Engineer: A tyrosine sits on a loop at this site, near a phenylalanine and an acidic stretch of helix. The target is a minor capsid protein from Eubacteriales, possibly just one domain of it: MDKGKEPLDKNWKSSTIKYDTQLFAENQIEFMKEIGISINFSNISDDDYVAIEEKVSEYLQKKGFNEDYSPNEDGKMCESILDML

The starting design is a 93-residue minibinder: SNLSPEEAAEARRERRIRRRYKVKHQIPLDKMQEILEEKFGDEDTEAVREARRAIREKGEEKERLMANPDPTEEEMERLFQELKELLARVEAL

A model of the two together, with the target as the first chain:
């Protein structure tokens, strides 16, 4: 009798292990808000994931590296977020 | 996902390495273009033409490397070192 339930994210790829949207850590969410990502972090759509990837990647490139080409703290935050995608 | 935990971790590490090199390759290219624009503008001396050609050729090498589905870390590092060497020459103009 539980066959009528669909995943909340209907664009989920089929796999052997399925999760609802993995919640980002609180500090990751705060960072994304600070750099201008305005989405509903309680219900992240496929378009929202694209926006996160694009904006966080752009921020990483522009602000995430020191002059010696090492990642700074913002860069490490960006990388941690992108690893979730 | 069909990947094992070990395979997933390795894939994540590989993506992180590629992202880092994408940035490391682009930064010196952008900087050289800024230097040429700011210091030389529309100047057409032999030295400036040679620098523009070298920058374009390295940009093409970057594009070929990015089109490669499985570049080695050695290839990515080599291009990065060559870009830094070219940047030093452009800075010295």
């Amino acid at each position: 009798m539980d066959k009528g339930k669909e995943p909340l994210d209907k664009n989920w790829k089929s796999s052997t292990i399925k999760y609802d949207t993995q919640l980002f850590a609180e500090n990751q969410i705060e960072f994304m808000k600070e750099i201008g990502i305005s989405i509903n972090f309680s219900n992240i759509s496929d378009d929202d994931y694209v926006a996160i990837e694009e904006k966080v990647s752009e921020y990483l490139q522009k602000k995430g590296f020191n002059e010696d080409y090492s990642p700074n703290e913002d860069g490490k935050m960006c990388e941690s977020i992108l690893d979730m995608l | 996902s069909n990947l094992s935990p070990e395979e997933a971790a390795e894939a994540r590490r590989e993506r992180r390495i590629r992202r880092r090199y994408k940035v490391k390759h682009q930064i010196p290219l952008d900087k050289m273009q800024e230097i040429l624009e700011e210091k030389f503008g529309d100047e057409d001396t032999e030295a400036v033409r040679e620098a523009r050609r070298a920058i374009r050729e390295k940009g093409e090498e970057k594009e070929r490397l990015m089109a490669n589905p499985d570049p080695t870390e050695e290839e990515m590092e080599r291009l990065f070192q060559e870009l830094k060497e070219l940047l030093a020459r452009v800075e010295a103009l």

Analyst: Every structure and binding effect here is computed, with nothing measured. The binder's first helix runs from the target's Glu79, Leu82 and Asp83 past Gln61 and Phe65 to that tyrosine, Tyr69, which its third helix also reaches.

Engineer: The first trial is Arg19Ala. The binder's Arg19 rests against the target's Leu82 and forms a salt bridge with Asp83. What's the binding verdict?

Analyst: Unfavorable: much weaker predicted binding, with no reliable placement on the target. Alanine has neither the reach nor the charge, and either loss could matter.

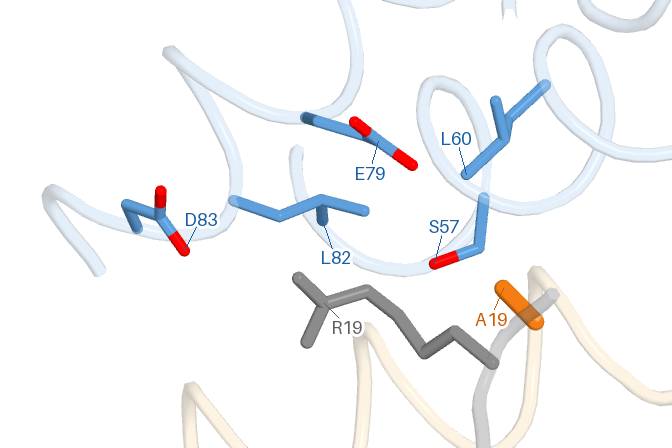
Arg19Ala near the target's Leu82 and Asp83, with the old side chain gray, the new one orange and target residues blue. The close-ups each come from a single predicted structure, whose polar contacts are dashed; the text counts only contacts that most of the models share.

Engineer: Next is Arg20Met/Phe80Leu/Leu87Phe. Arg20 lies against the target's Phe65 and pairs with Glu79, while Phe80 contacts Tyr69 and Leu87 grazes it. Stronger or weaker?

Analyst: Much weaker in the prediction, and the pose becomes uncertain. A salt bridge partner goes and the surface facing Tyr69 is reshaped, so the blame can't be assigned.

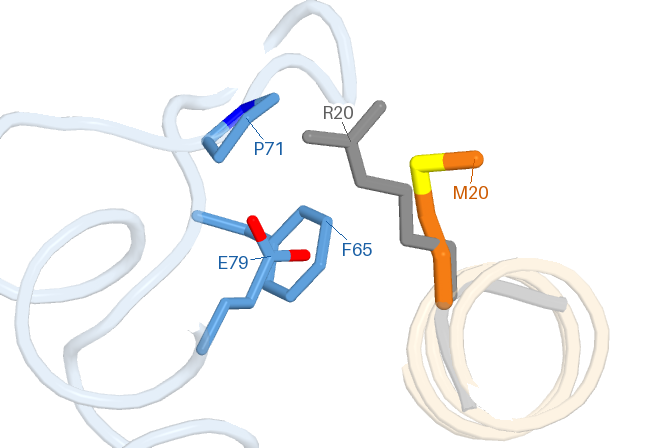
Arg20Met, overlaid on the earlier pose, beside the target's Phe65, Pro71 and Glu79.

Engineer: The binder's Val23 touches the target's Gln61 and Phe65. Is Val23Ile expected to enhance or reduce affinity?

Analyst: Expected to do neither. The extra carbon reaches the target's Leu60, but that contact alone seems to add little.

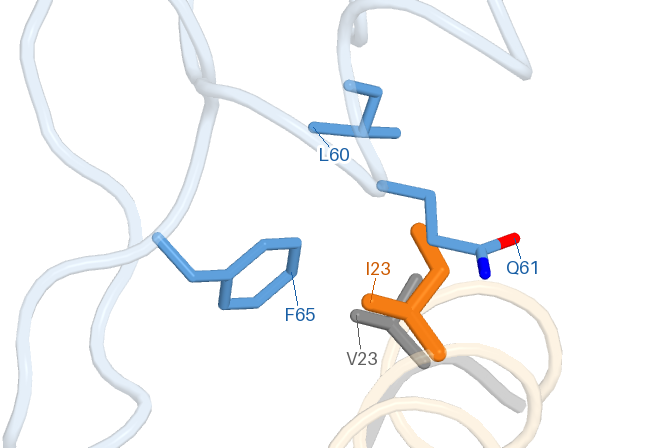
Val23Ile among the target's Leu60, Gln61 and Phe65.

Engineer: What's the verdict on Arg12Thr/Val23Ile/Lys24Gln? Arg12 leans on the target's Asp83, Val23 on Gln61 and Phe65, and Lys24 on Tyr69.

Analyst: Favorable: stronger predicted binding, so all three carry forward as the running best. Thr12 still touches Asp83, Ile23 adds Leu60, and Gln24 meets Phe65 and hydrogen-bonds to the backbone of Tyr69. The binder's Arg20 loses its packing against Glu79 but keeps the salt bridge. The backbone bond plausibly helps fix the helix against the loop, though no variant isolates it.

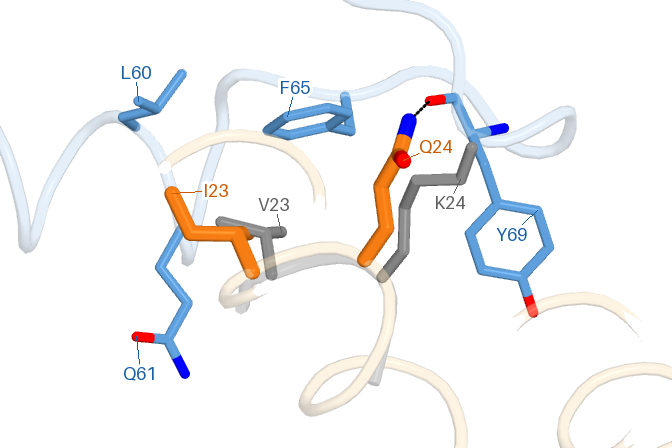
Val23Ile and Lys24Gln with the target's Leu60, Gln61, Phe65 and Tyr69.

Engineer: The binder's Phe80 meets the target's Tyr69 from the third helix. Would Phe80Val give a stronger or weaker binder?

Analyst: Weaker, as modelled. Valine keeps no steady contact with the target, probably because it is too short to reach the ring.

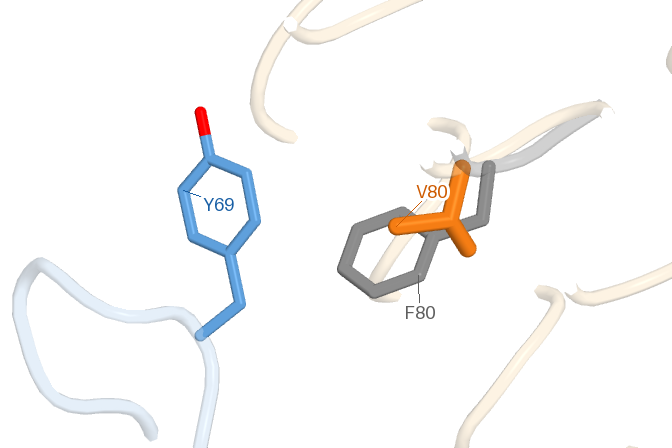
Phe80Val beside the target's Tyr69.

Engineer: Gln24 has its contact with the target's Phe65 and its bond to the Tyr69 backbone. Is Gln24Ile enhancing or reducing?

Analyst: Expected to be strongly reducing, with no dependable docking. Isoleucine's side chain can't hydrogen-bond and may leave that backbone group without a partner.

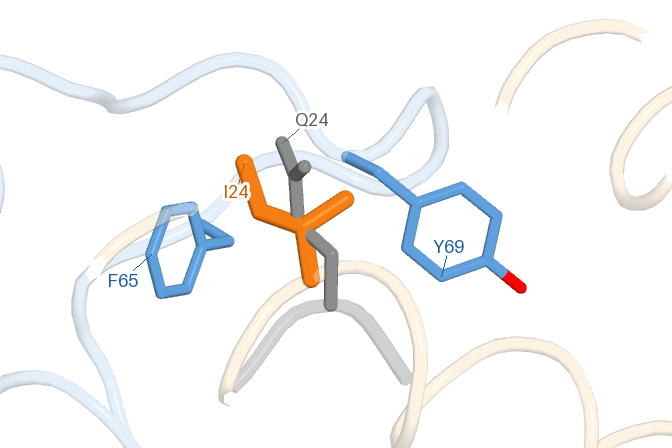
Gln24Ile near the target's Phe65 and Tyr69.

Engineer: And the verdict on Arg19Ile, where arginine spans the target's Leu82 and Asp83?

Analyst: Unfavorable: far weaker computed binding and an unsettled pose. Isoleucine could suit a leucine neighbour, but a short, branched hydrocarbon apparently can't replace a long, charged chain.

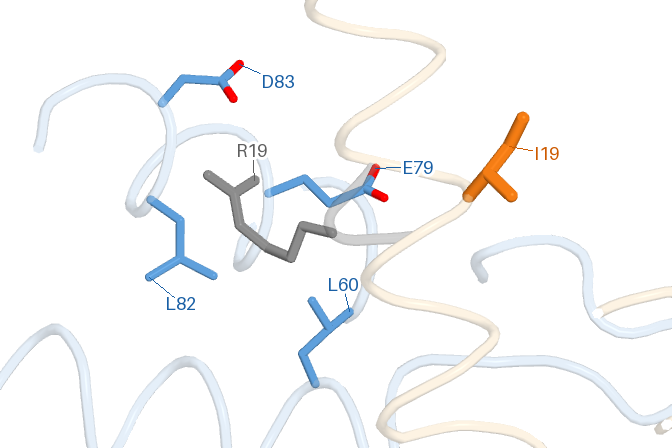
Arg19Ile, overlaid on the earlier pose, near the target's Leu82 and Asp83.

Engineer: Arg20 now lies against the target's Phe65 and Pro71 and pairs with Glu79. Would Arg20Asn be stronger or weaker?

Analyst: Much weaker, by prediction. Asn20 hydrogen-bonds to Glu79 but leaves both rings. The binder's Arg16 gains a salt bridge with Glu79, and its Asp30 a hydrogen bond to Gln61, yet these evidently don't compensate.

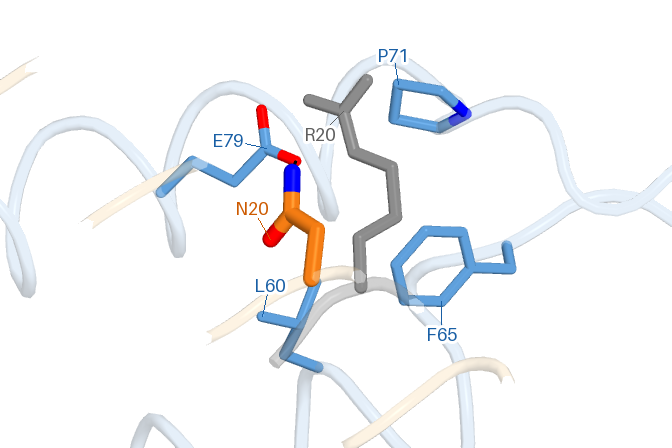
Arg20Asn with the target's Phe65, Pro71 and Glu79.

Engineer: Is Arg15Met/Arg20Trp/Phe80Trp enhancing or reducing? Arg15 skims the target's Asp83, Arg20 meets Phe65, Pro71 and Glu79, and Phe80 meets Tyr69.

Analyst: Expected to be sharply reducing, with no trustworthy complex. The tryptophans may crowd the interface, and less positive charge faces the acidic helix, but those effects aren't separable.

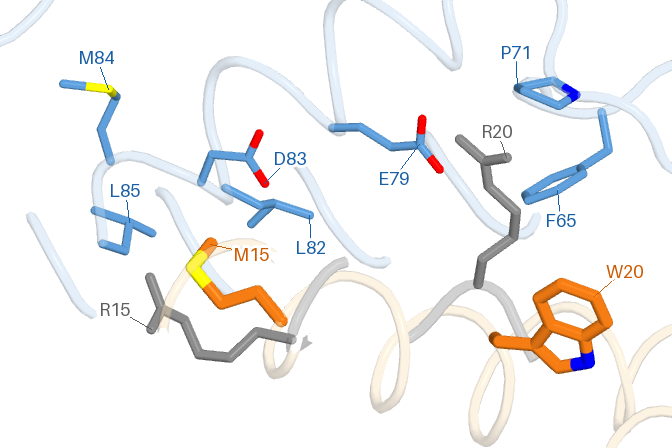
Arg20Trp and Arg15Met, overlaid on the earlier pose, near the target's Phe65, Pro71, Glu79 and Asp83.

Engineer: What's the verdict on Gln24Glu/Gln26Leu/Phe80Met? Gln24 and Phe80 engage the target's Tyr69, Gln24 also meets Phe65, and Gln26 brushes Gln61.

Analyst: Unfavorable: predicted binding falls a long way, and the placement is unclear. Glutamate has glutamine's shape but can't donate a hydrogen bond when charged. That is one suspect, and losing the ring at 80 is another.

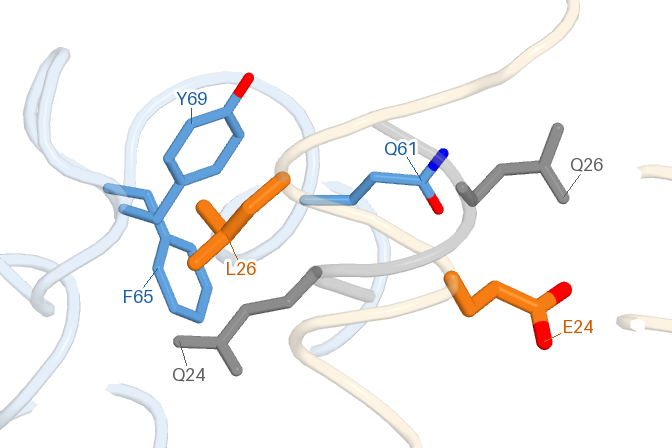
Gln26Leu and Gln24Glu, overlaid on the earlier pose, with the target's Gln61, Phe65 and Tyr69.

Engineer: With Arg19Tyr replacing the arginine against the target's Leu82 and Asp83, is the binder stronger or weaker?

Analyst: Far weaker in the model, which finds no convincing fit. Tyrosine offers size and a hydroxyl, so the position seems to need flexibility, positive charge or both.

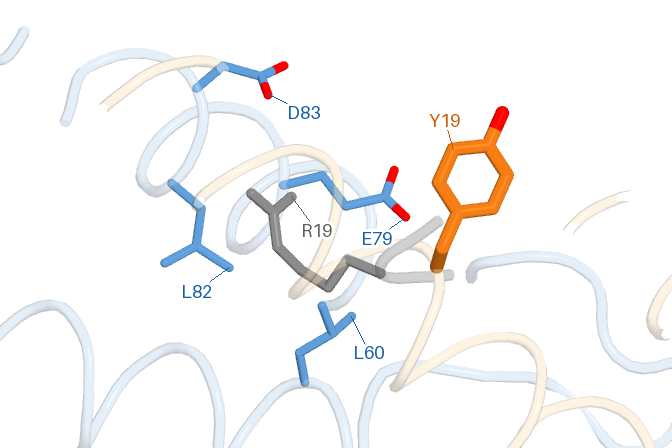
Arg19Tyr near the target's Leu82 and Asp83.

Engineer: Is Arg15Trp/Arg19Leu/Phe80Leu enhancing or reducing? Arg15 is at the edge of the target's Asp83, Arg19 meets Leu82 and Asp83, and Phe80 meets Tyr69.

Analyst: Expected to be heavily reducing, and the docking is doubtful. Losing Arg19 might suffice, judging by the single changes, but the others may contribute.

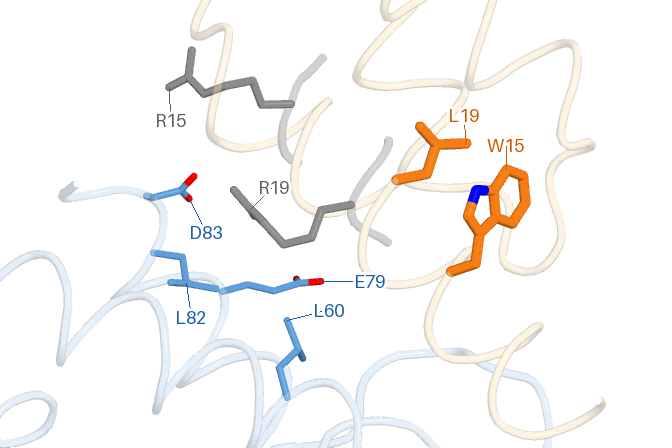
Arg19Leu and Arg15Trp near the target's Leu82 and Asp83.

Engineer: Arg20Glu reverses the charge of the residue touching the target's Phe65, Pro71 and Glu79. What's the verdict?

Analyst: Indifferent: no real change in predicted binding, so the running best stands. Glu20 sits against Glu79 despite their like charges, while the binder's Arg19 gains a salt bridge with Glu79. That may offset the repulsion, but the contacts don't fully explain why glutamate fares so much better than asparagine.

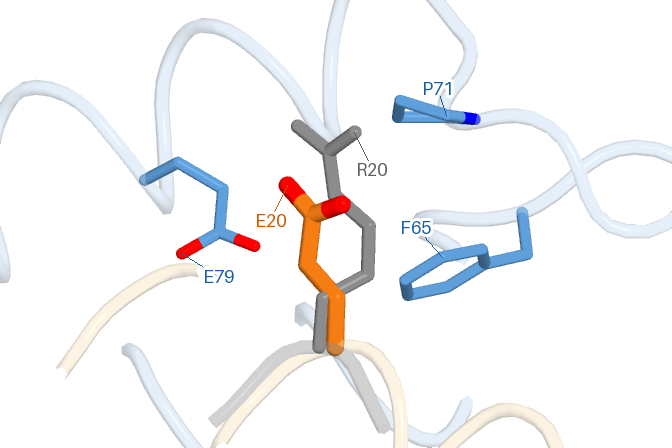
Arg20Glu beside the target's Phe65, Pro71 and Glu79.

Engineer: Arg20Lys keeps the charge facing the target's Glu79, next to Phe65 and Pro71. Stronger or weaker?

Analyst: Much weaker, as computed, with no well-defined pose. Lysine lacks arginine's flat guanidinium group, but so does glutamate. Charge alone doesn't account for this position.

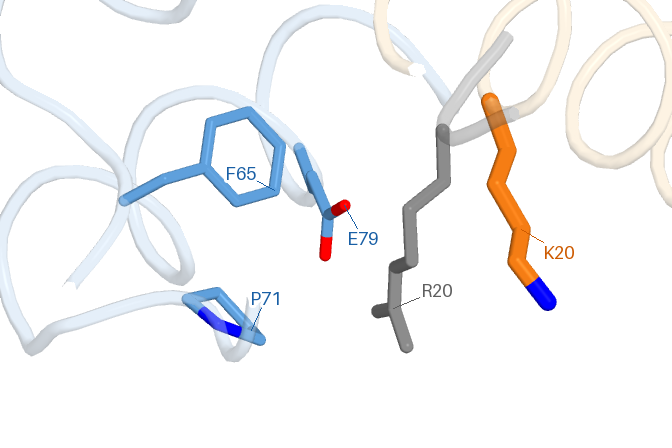
Arg20Lys beside the target's Phe65, Pro71 and Glu79.

Engineer: Is Thr12Asn/Arg19Asn/Ile23Val enhancing or reducing? Thr12 touches the target's Asp83, Arg19 meets Leu82 and Asp83, and Ile23 meets Leu60, Gln61 and Phe65.

Analyst: Expected to be greatly reducing, leaving the binder's position unresolved. Valine and isoleucine were comparable at 23 earlier, so losing Arg19 is the likelier cause, though it isn't isolated.

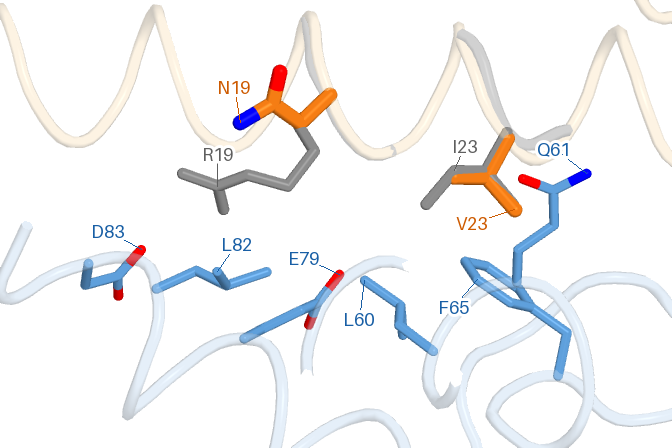
Ile23Val and Arg19Asn, overlaid on the earlier pose, with the target's Leu60, Phe65, Leu82 and Asp83.

Engineer: What's the verdict on Arg16Lys/Arg20Glu/Leu87Phe? Arg16 lies along the target's Glu79 and pairs with Asp83, Arg20 meets Phe65, Pro71 and Glu79, and Leu87 grazes Tyr69.

Analyst: Unfavorable: far weaker predicted binding, without a credible pose. Arg20Glu was tolerated alone, which points to the other changes or the combination. Perhaps Glu20 needs arginines around it.

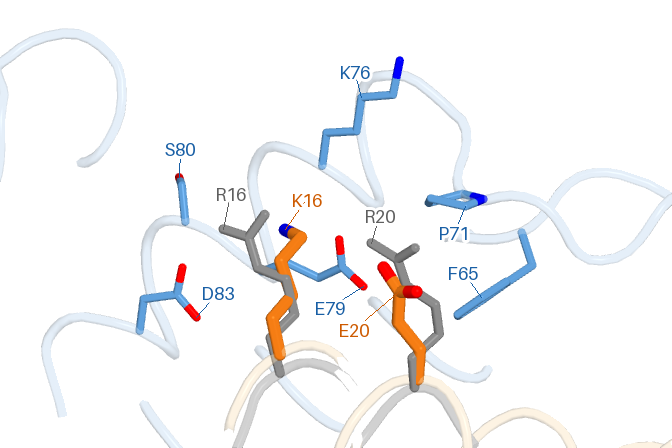
Arg20Glu and Arg16Lys, overlaid on the earlier pose, near the target's Phe65, Glu79 and Asp83.

Engineer: The binder's Pro28 only just reaches the target's Tyr69. Would Pro28Val be stronger or weaker?

Analyst: Stronger, by prediction, and it becomes the running best. Val28 and the binder's Leu87 now both press against Tyr69, while its Lys84 slips off that ring and Arg19 loses the salt bridge with Asp83. Better nonpolar cover for the tyrosine is a likely reason, and removing proline may also ease the helix. Arg19's value seems to go beyond that salt bridge.

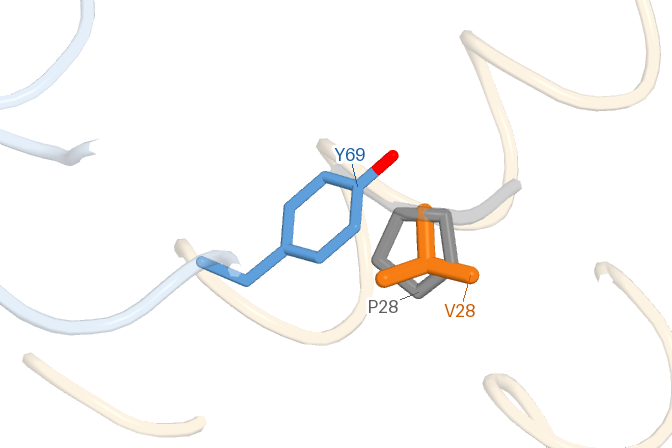
Pro28Val beside the target's Tyr69, with the old binder overlaid on the new pose.

Engineer: Is Arg20Lys/Ile27Lys/Lys84Arg enhancing or reducing? Arg20 meets the target's Phe65, Pro71 and Glu79, Ile27 touches Phe65 and Tyr69, and Lys84 skims Tyr69.

Analyst: Expected to be strongly reducing. Lys20 keeps Phe65 and Pro71 but has no salt bridge to Glu79. Lys27 keeps both aromatic rings and adds Gln61, hydrogen-bonding to its backbone. Arg84 brushes the target's Asp68, and Arg19 pairs with Asp83 again. A charge among rings may be costly, but Arg20Lys already fared badly alone, so position 27 can't be singled out.

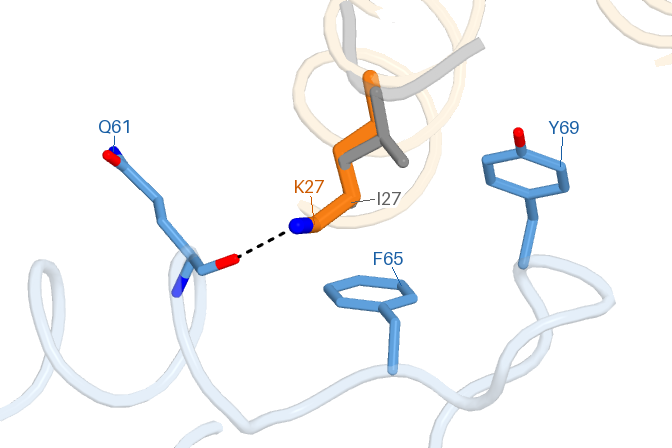
Ile27Lys with the target's Gln61, Phe65 and Tyr69.

Engineer: What's the verdict on Ile27Leu, where isoleucine lies against the target's Phe65 and Tyr69?

Analyst: Favorable: stronger predicted binding, so it joins the running best. Leucine touches the same residues, so the contacts don't explain the gain. Its shape may fit the rings better, and it generally suits helices more than isoleucine does.

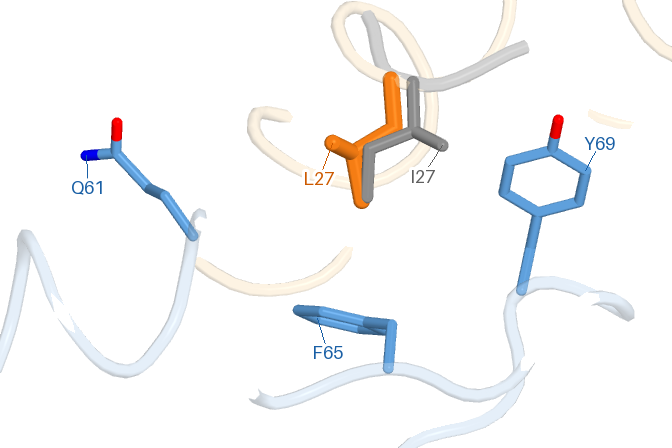
Ile27Leu with the target's Gln61, Phe65 and Tyr69.

Engineer: Which design is best overall?

Analyst: The one carrying Arg12Thr/Val23Ile/Lys24Gln/Ile27Leu/Pro28Val, predicted to bind far better than the start, with a confidently modelled interface. Its sequence is: SNLSPEEAAEATRERRIRRRYKIQHQLVLDKMQEILEEKFGDEDTEAVREARRAIREKGEEKERLMANPDPTEEEMERLFQELKELLARVEAL

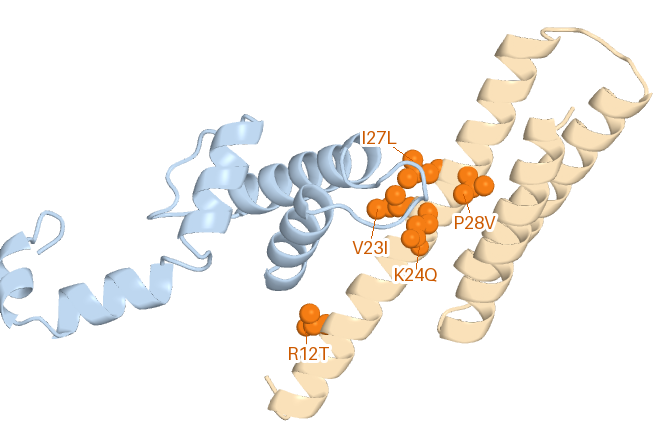
The final complex, with the target pale blue, the binder pale orange and side chains that differ from the start as orange spheres.

Engineer: So what does this target want from a binder?

Analyst: The predictions favor nonpolar side chains around the target's Tyr69 and Phe65. The binder's Leu27 touches both, Val28, Phe80 and Leu87 surround the tyrosine, and Ile23 covers Leu60, Gln61 and Phe65. At 24 they favor glutamine, which can hydrogen-bond to the loop's backbone.

Along the target's acidic helix they favor arginines: Arg16 pairing with Asp83, Arg19 against Leu82, and Arg20 pairing with Glu79 beside Phe65 and Pro71. The smaller threonine serves at 12, and the evidence for Arg16 is less direct, since it never changes alone.

They argue against replacing Arg19, shrinking Phe80 or putting isoleucine at 24. At 20, avoid asparagine and even lysine; glutamate is tolerated there as a single change, but brings no predicted gain.